User: The target is cyanophage baseplate Pam3 plug gp18 domain-containing protein, from Parablautia intestinalis.

Target sequence: MEYIQVPDMNDSFSRVILCQKEYLIRFLYNGEHDYWSFGVYDTGKNILLQHRKIVPVAPLTHFDVSVHIPQGIFGCFTNLKHVGRKDFANGNVEFAFIPWEDLEVWRKENEIIR

Starting minibinder: GEVEIDIAGDGVLNTVDVEEDMLDEDIIRSMAEIEAGLYLNRKKEQGELELLSDDEIRRIFENAVRLIREAIEELRQ

Predicted starting complex, target first:
Amino acid sequence: MEYIQVPDMNDSFSRVILCQKEYLIRFLYNGEHDYWSFGVYDTGKNILLQHRKIVPVAPLTHFDVSVHIPQGIFGCFTNLKHVGRKDFANGNVEFAFIPWEDLEVWRKENEIIR
Amino acid sequence: GEVEIDIAGDGVLNTVDVEEDMLDEDIIRSMAEIEAGLYLNRKKEQGELELLSDDEIRRIFENAVRLIREAIEELRQ
């Protein structure tokens, strides 16, 4: 499991290395509706995973599972019911990537998703 | 309770733990993503991941969503 820093900015691109490949993750904050979203891009800023709202309960769902995207799942971890503007910066919420190869162990250790 | 589902239609079963009160679609789809990831990792370990098209991978995920939802509905009857 790899934790990903969410910049304290309304719109940012963060470079990450996932499964030995480089990606850009865009984090967007919607001030009108008070939520974060993310999308995954290649290094040329072509979108690979469409933007999804970041919710605190479970791994975030992606329907575009292919060999050209990160081979794993993204998750948001917190005891909060809602992820607000400062919750990443304050350390109240963590954003992470779980490679497919780690899913069996991660599920057994977390029991949040059975 | 635990149920077995065949998300790829190939006789290889995943075991999922479902409850009758799991009605949130985001939770169901998150469970399905995990099951698809477990299946795809097995294919990757067997060197067979590249044999699957993007459409087949998407269908496996959608089957997982459907089968998990159906298992929950069976518990509610």

Model: Every structure and binding effect here is computed, not measured.

User: In which direction does T15A+L38Q+L40I push predicted binding?

Model: Sharply downward, with no reliable pose. On the binder's first helix, L38 originally rests against target L103 and E104, and L40 against target W100, while T15 in the second strand grazes target R107. Polar glutamine and beta-branched isoleucine may fit that largely hydrophobic patch poorly.

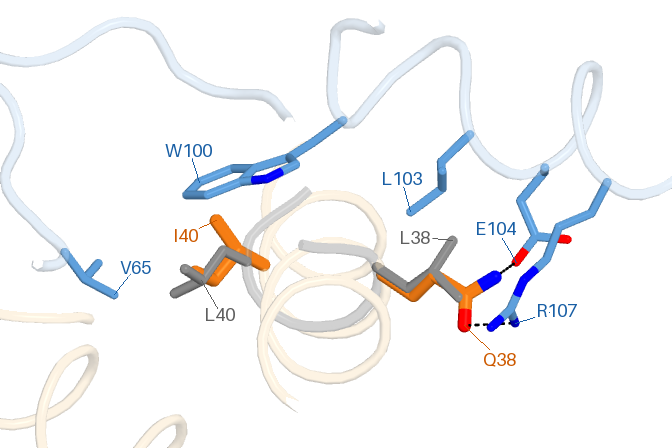
L38Q+L40I near target W100, L103 and E104, with old side chains gray, new ones orange and target residues blue. The close-ups each come from a single predicted structure, whose polar contacts are dashed; the description keeps to bonds found in a majority of the models.

User: What is the expected binding outcome of G37K+K44R?

Model: Probably diminished binding. In the first helix, K37 reaches target F63 and W100 and hydrogen-bonds to the G72 backbone, where glycine offered almost nothing. R44 trades target Q71 for W100 and a salt bridge with E101. These gains may be offset by contacts lost at binder E33, N41 and D54.

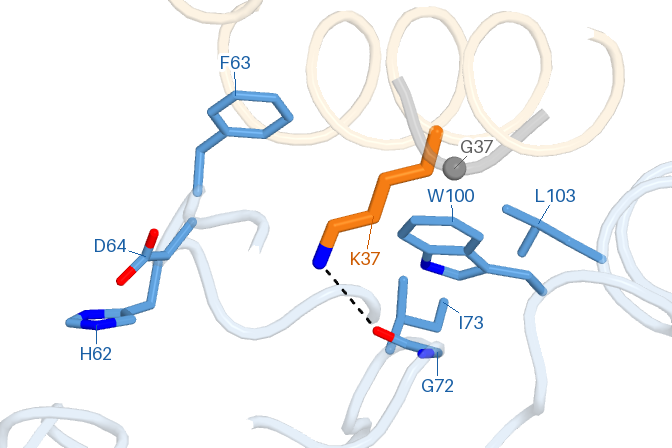
G37K with target F63, G72 and W100.

User: Is D17E+I34N predicted to be the better binder?

Model: No, predicted far worse, with no dependable placement. Binder D17, in the second strand, starts out paired with target R114, and first-helix I34 lies against target P59 and R107. Glutamate keeps the charge, so I suspect the polar asparagine more.

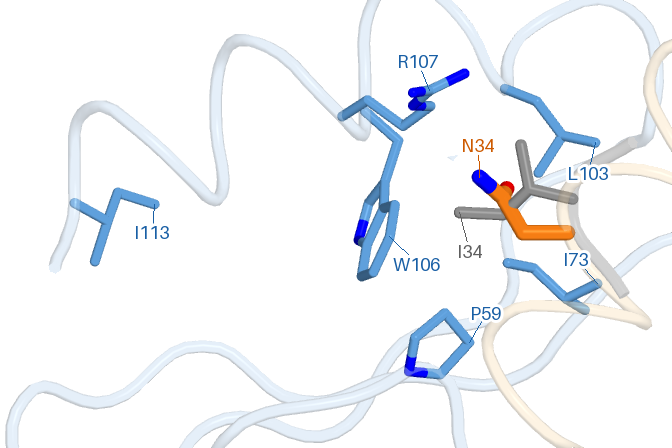
I34N with target P59 and R107.

User: Which way does E33L+K44N move predicted binding?

Model: Steeply downward, leaving the pose uncertain. The binder's first-helix E33 hydrogen-bonds to the target H62 backbone, and K44 to target Q71. Leucine's side chain cannot make that bond, and asparagine may be too short.

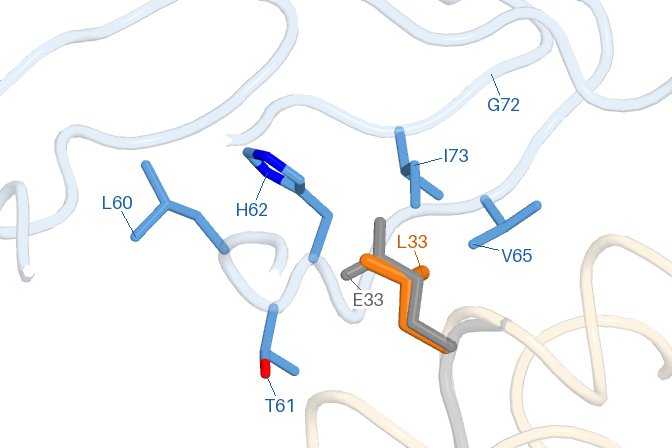
E33L laid onto the earlier pose, with target T61, H62 and I73.

User: What should I expect from E35R+K44H?

Model: Probably much weaker binding. Binder E35, in the first helix, forms a salt bridge with target R107. Arginine puts a like charge there, although it finds target E111, and H44 loses the hydrogen bond to target Q71. Both changes plausibly hurt.

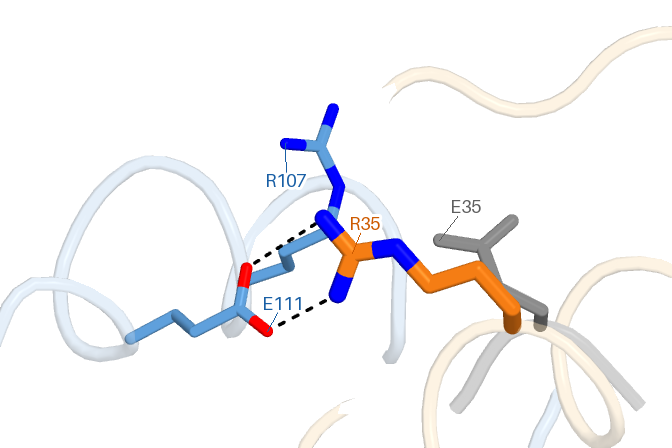
E35R with target R107 and E111.

User: Does R29E+L49F make a better predicted binder?

Model: No, a far worse one, without a trustworthy pose. Binder R29, in the first helix, only brushes target T61, whereas loop residue L49 sits against target V67 and W100. Phenylalanine might crowd that spot, though the charge reversal could also matter.

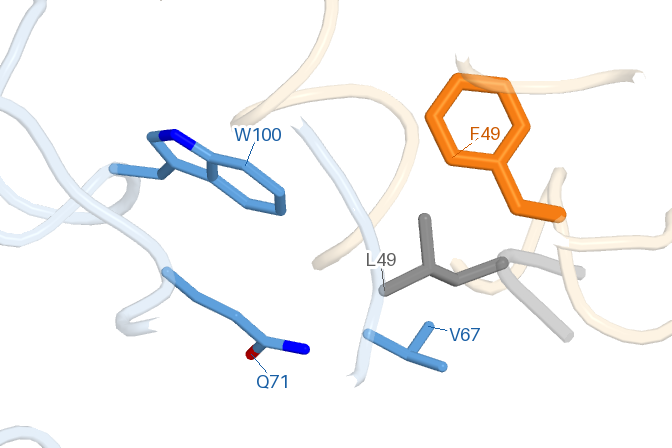
L49F laid onto the earlier pose, with target V67 and W100.

User: Where does E33Y+I34T send predicted binding?

Model: Far downward, with no convincing pose. Tyrosine puts a bulky ring where binder E33 meets target T61, H62 and I73, and threonine offers target P59 less hydrophobic surface than isoleucine. Either could disturb the helix's seating.

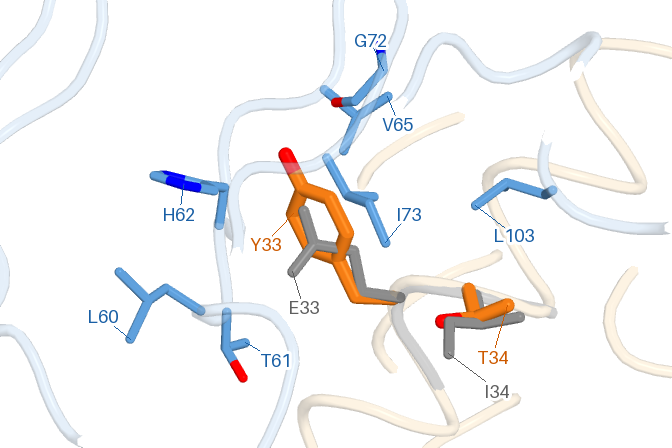
E33Y+I34T laid onto the earlier pose, with target T61, H62 and I73.

User: What is the likely outcome of N41Y+F61I?

Model: Probably diminished binding. Binder position 41, in the first helix, still touches target W100 and E101, and position 61, in the second, still touches F63. Binder E33 loses target I73, but the contacts say little about why it slips.

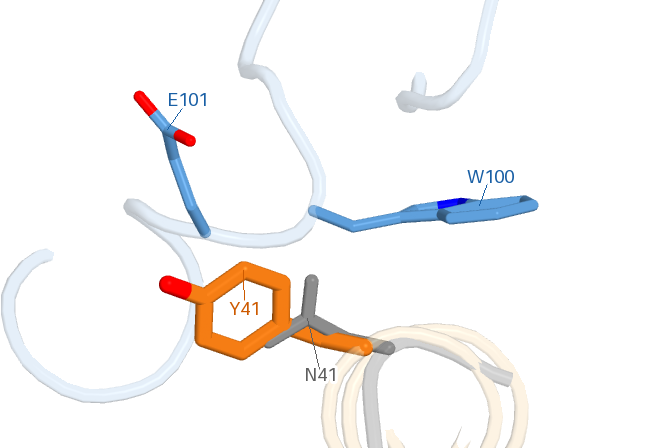
N41Y with target W100 and E101.

User: Is R29Q+L38F predicted to bind better?

Model: No, predicted worse. Binder Q29 remains peripheral, while F38 keeps target L103 and E104 and adds R107. The added contact leaves the decline unexplained.

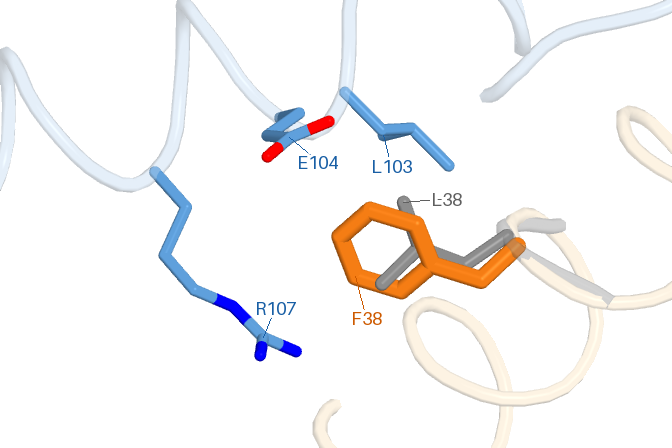
L38F with target L103, E104 and R107.

User: In which direction does L23E+G37K+L38I push predicted binding?

Model: Upward, and this candidate becomes the working design. Binder loop position 23 makes no lasting contact either way. K37 again reaches target F63, W100 and the G72 backbone, while I38 adds R107 to L103 and E104. G37K also appeared in a losing candidate, so its value may depend on accompanying swaps.

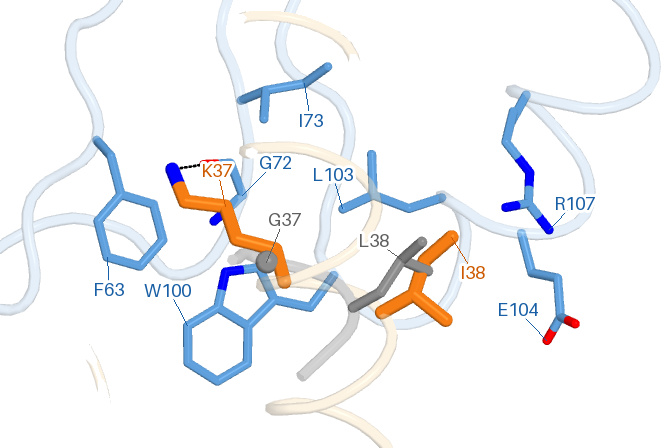
G37K+L38I with target F63, G72, W100, L103 and R107.

User: What is the expected outcome of I34V+L40R+L49F?

Model: Probably greatly diminished binding, with no settled pose. In the working design, I34 lies against target P59 and W106, and L40 and L49 against W100. Shrinking the first, charging the second and enlarging the third could each spoil hydrophobic packing.

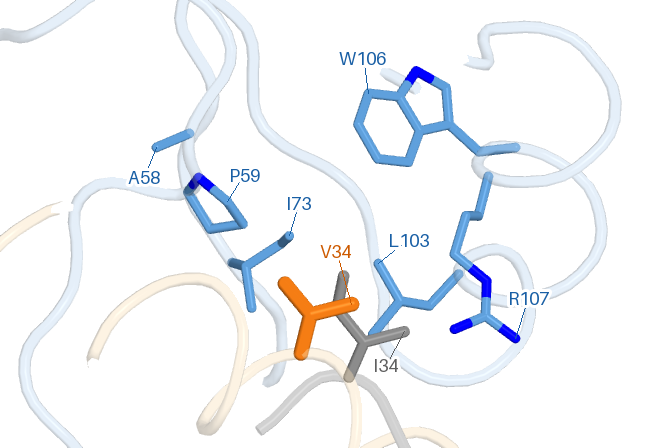
I34V with target P59 and W106.

User: Is V16F+K44R the better predicted binder?

Model: Yes, predicted better, and both swaps join the working design. In the binder's second strand, F16 rests on target R107, which valine only skimmed; aromatic rings often suit arginine. R44 gives up target Q71, keeps W100 and pairs with E101. K44R also featured in an earlier loss, so it cannot take sole credit.

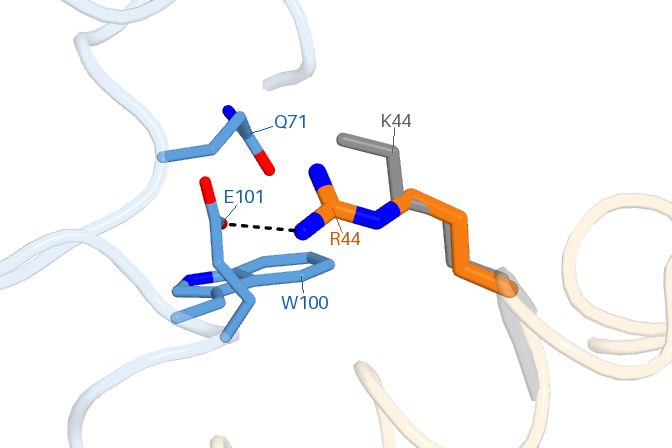
K44R with target Q71, W100 and E101.

User: Which way does N41T+R58H move predicted binding?

Model: Sharply downward. Binder T41 hardly reaches target W100 and E101, both of which asparagine contacted, and second-helix H58 loses target V65. Binder L49 also leaves W100, so thinner coverage of that tryptophan may be responsible.

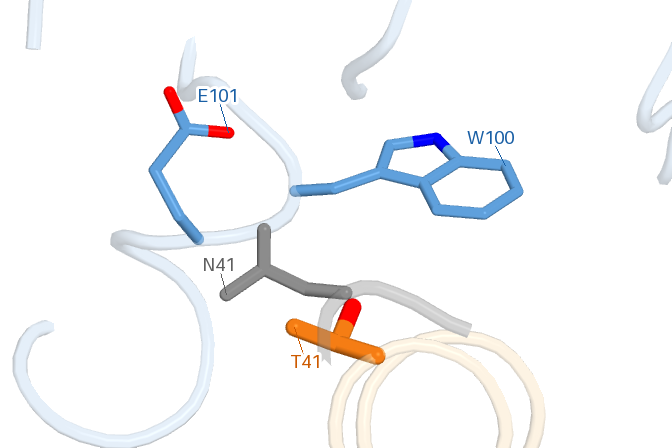
N41T with target W100 and E101.

User: What should I expect from A36V+E50D?

Model: Probably unchanged binding, so the working design stays. First-helix V36 meets target F63 just as alanine does, and binder loop position 50 has no lasting contact with either acid.

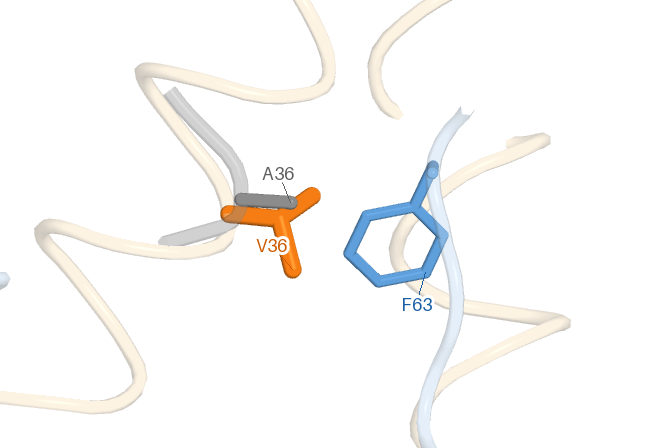
A36V with target F63.

User: Is L49A+D54Y+F61R predicted to bind better?

Model: No, predicted far worse, with no credible pose. Binder L49 covers target W100, and second-helix D54 and F61 touch V65 and F63 respectively. Trimming the leucine and replacing a ring with a charge probably cost hydrophobic contact; the tyrosine's part is unclear.

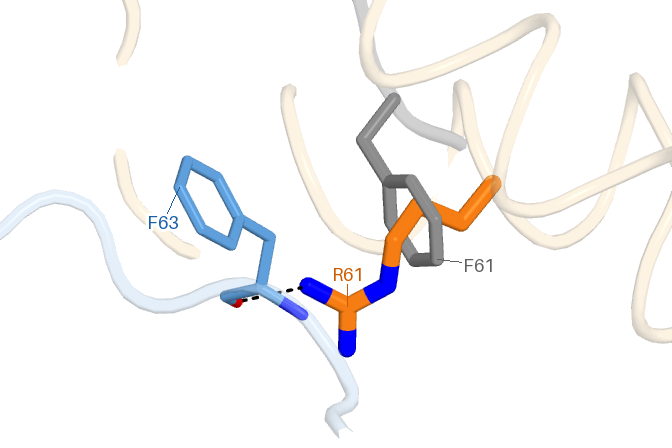
F61R with target F63.

User: Where does E33Q+R58E send predicted binding?

Model: Upward, and both swaps enter the working design. Binder Q33 keeps target P59 and F63 and gains a hydrogen bond to the T61 backbone, while E58 leaves V65 and only grazes F63. Glutamine can donate hydrogen bonds, which may help, but the swaps' effects are not separated.

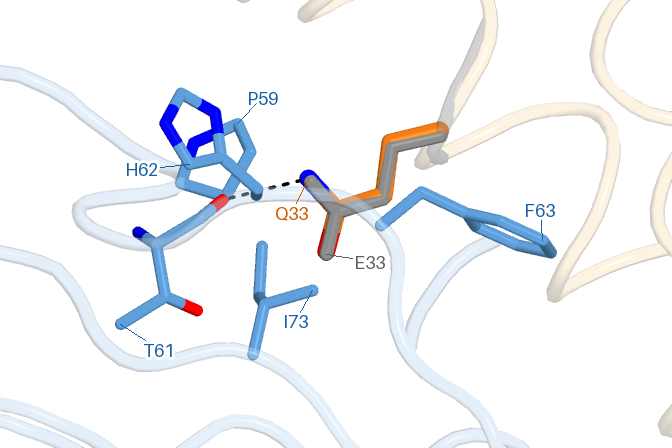
E33Q with target P59, T61 and F63.

User: What is the likely outcome of F16V+K37F?

Model: Probably diminished binding. Binder V16 largely lets go of target R107. F37 keeps target F63, W100 and L103 and adds I73, but loses the bond to the G72 backbone. Extra packing apparently does not cover those losses.

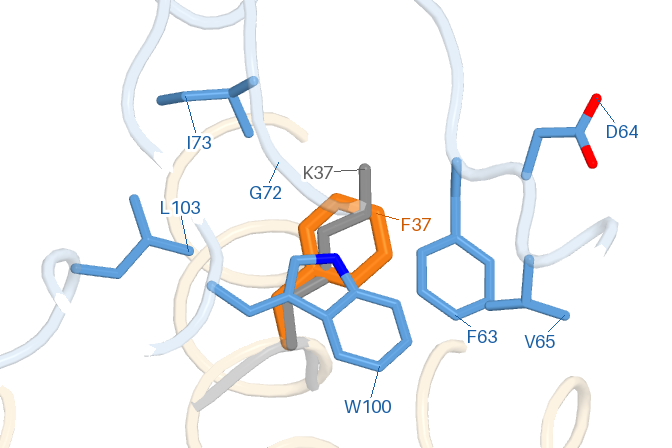
K37F with target F63, G72, I73 and W100.

User: Does I27T+A36F make a better predicted binder?

Model: No, a far worse one, lacking a reliable pose. Binder A36 already touches target F63, so a ring may not fit where valine did. First-helix I27 only skims target I113 and R114, though threonine could unsettle the binder itself.

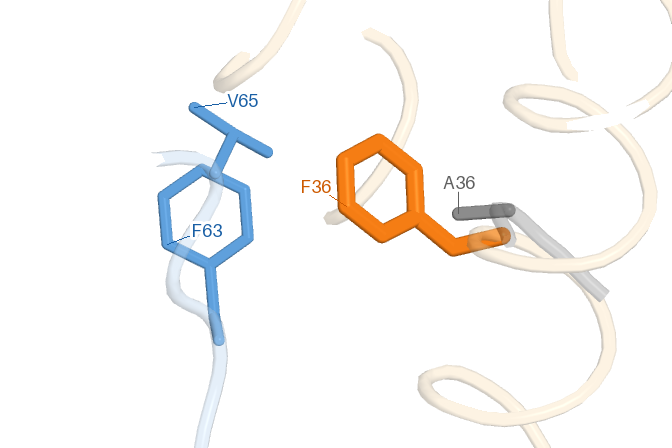
A36F with target F63 and V65.

User: In which direction does E35A+I38M push predicted binding?

Model: Steeply downward, with no dependable pose. Alanine cannot keep binder E35's salt bridge to target R107, and flexible methionine may fit L103, E104 and R107 less snugly than isoleucine.

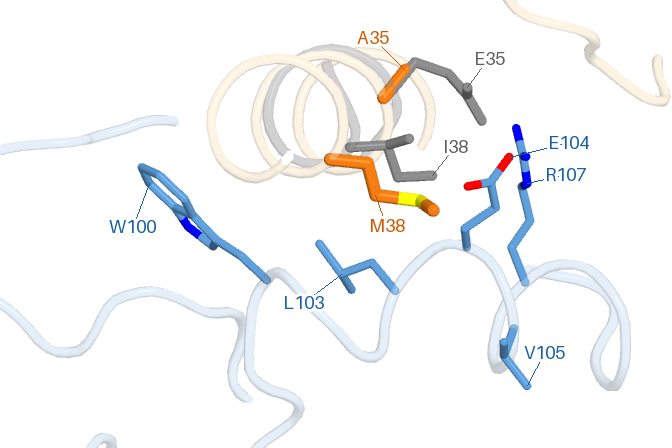
E35A+I38M laid onto the earlier pose, with target L103, E104 and R107.

User: Which design comes out best, and what does this target want?

Model: The working design with V16F+L23E+E33Q+G37K+L38I+K44R+R58E is predicted to bind far better than the start, with a confidently modelled interface.

Final sequence: GEVEIDIAGDGVLNTFDVEEDMEDEDIIRSMAQIEAKIYLNRKREQGELELLSDDEIERIFENAVRLIREAIEELRQ

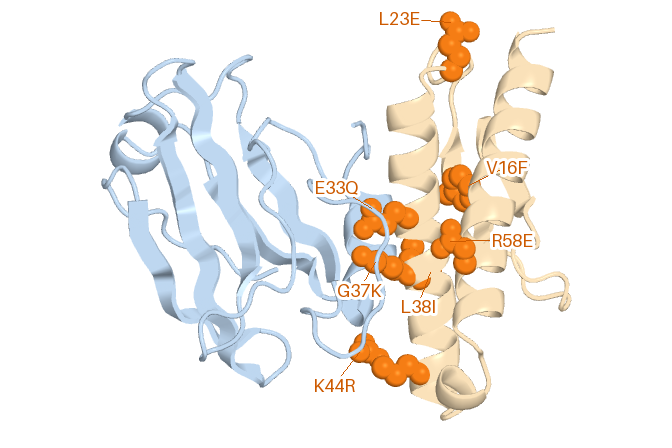
The final complex, with the target pale blue, the binder pale orange and side chains changed from the start as orange spheres.

Because swaps always came in groups, individual preferences are inferences. The predictions favor a first helix that lays hydrophobic side chains along the target: binder I34 on P59 and W106, I38 on L103, and L40 on W100, helped by loop L49 and by N41. Target F63 suits a small residue at binder position 36, supported by I57 and F61 from the second helix.

Around that packing, they favor binder Q33 and K37 bonding to the target backbone at T61 and G72, E35 and F16 meeting target R107, and R42 and R44 pairing with target E104 and E101. They disfavor candidates that remove the acid at binder position 35, shrink 34, put large rings at 33, 36 or 49, or bring polar or charged side chains to 34, 38, 40 or 61.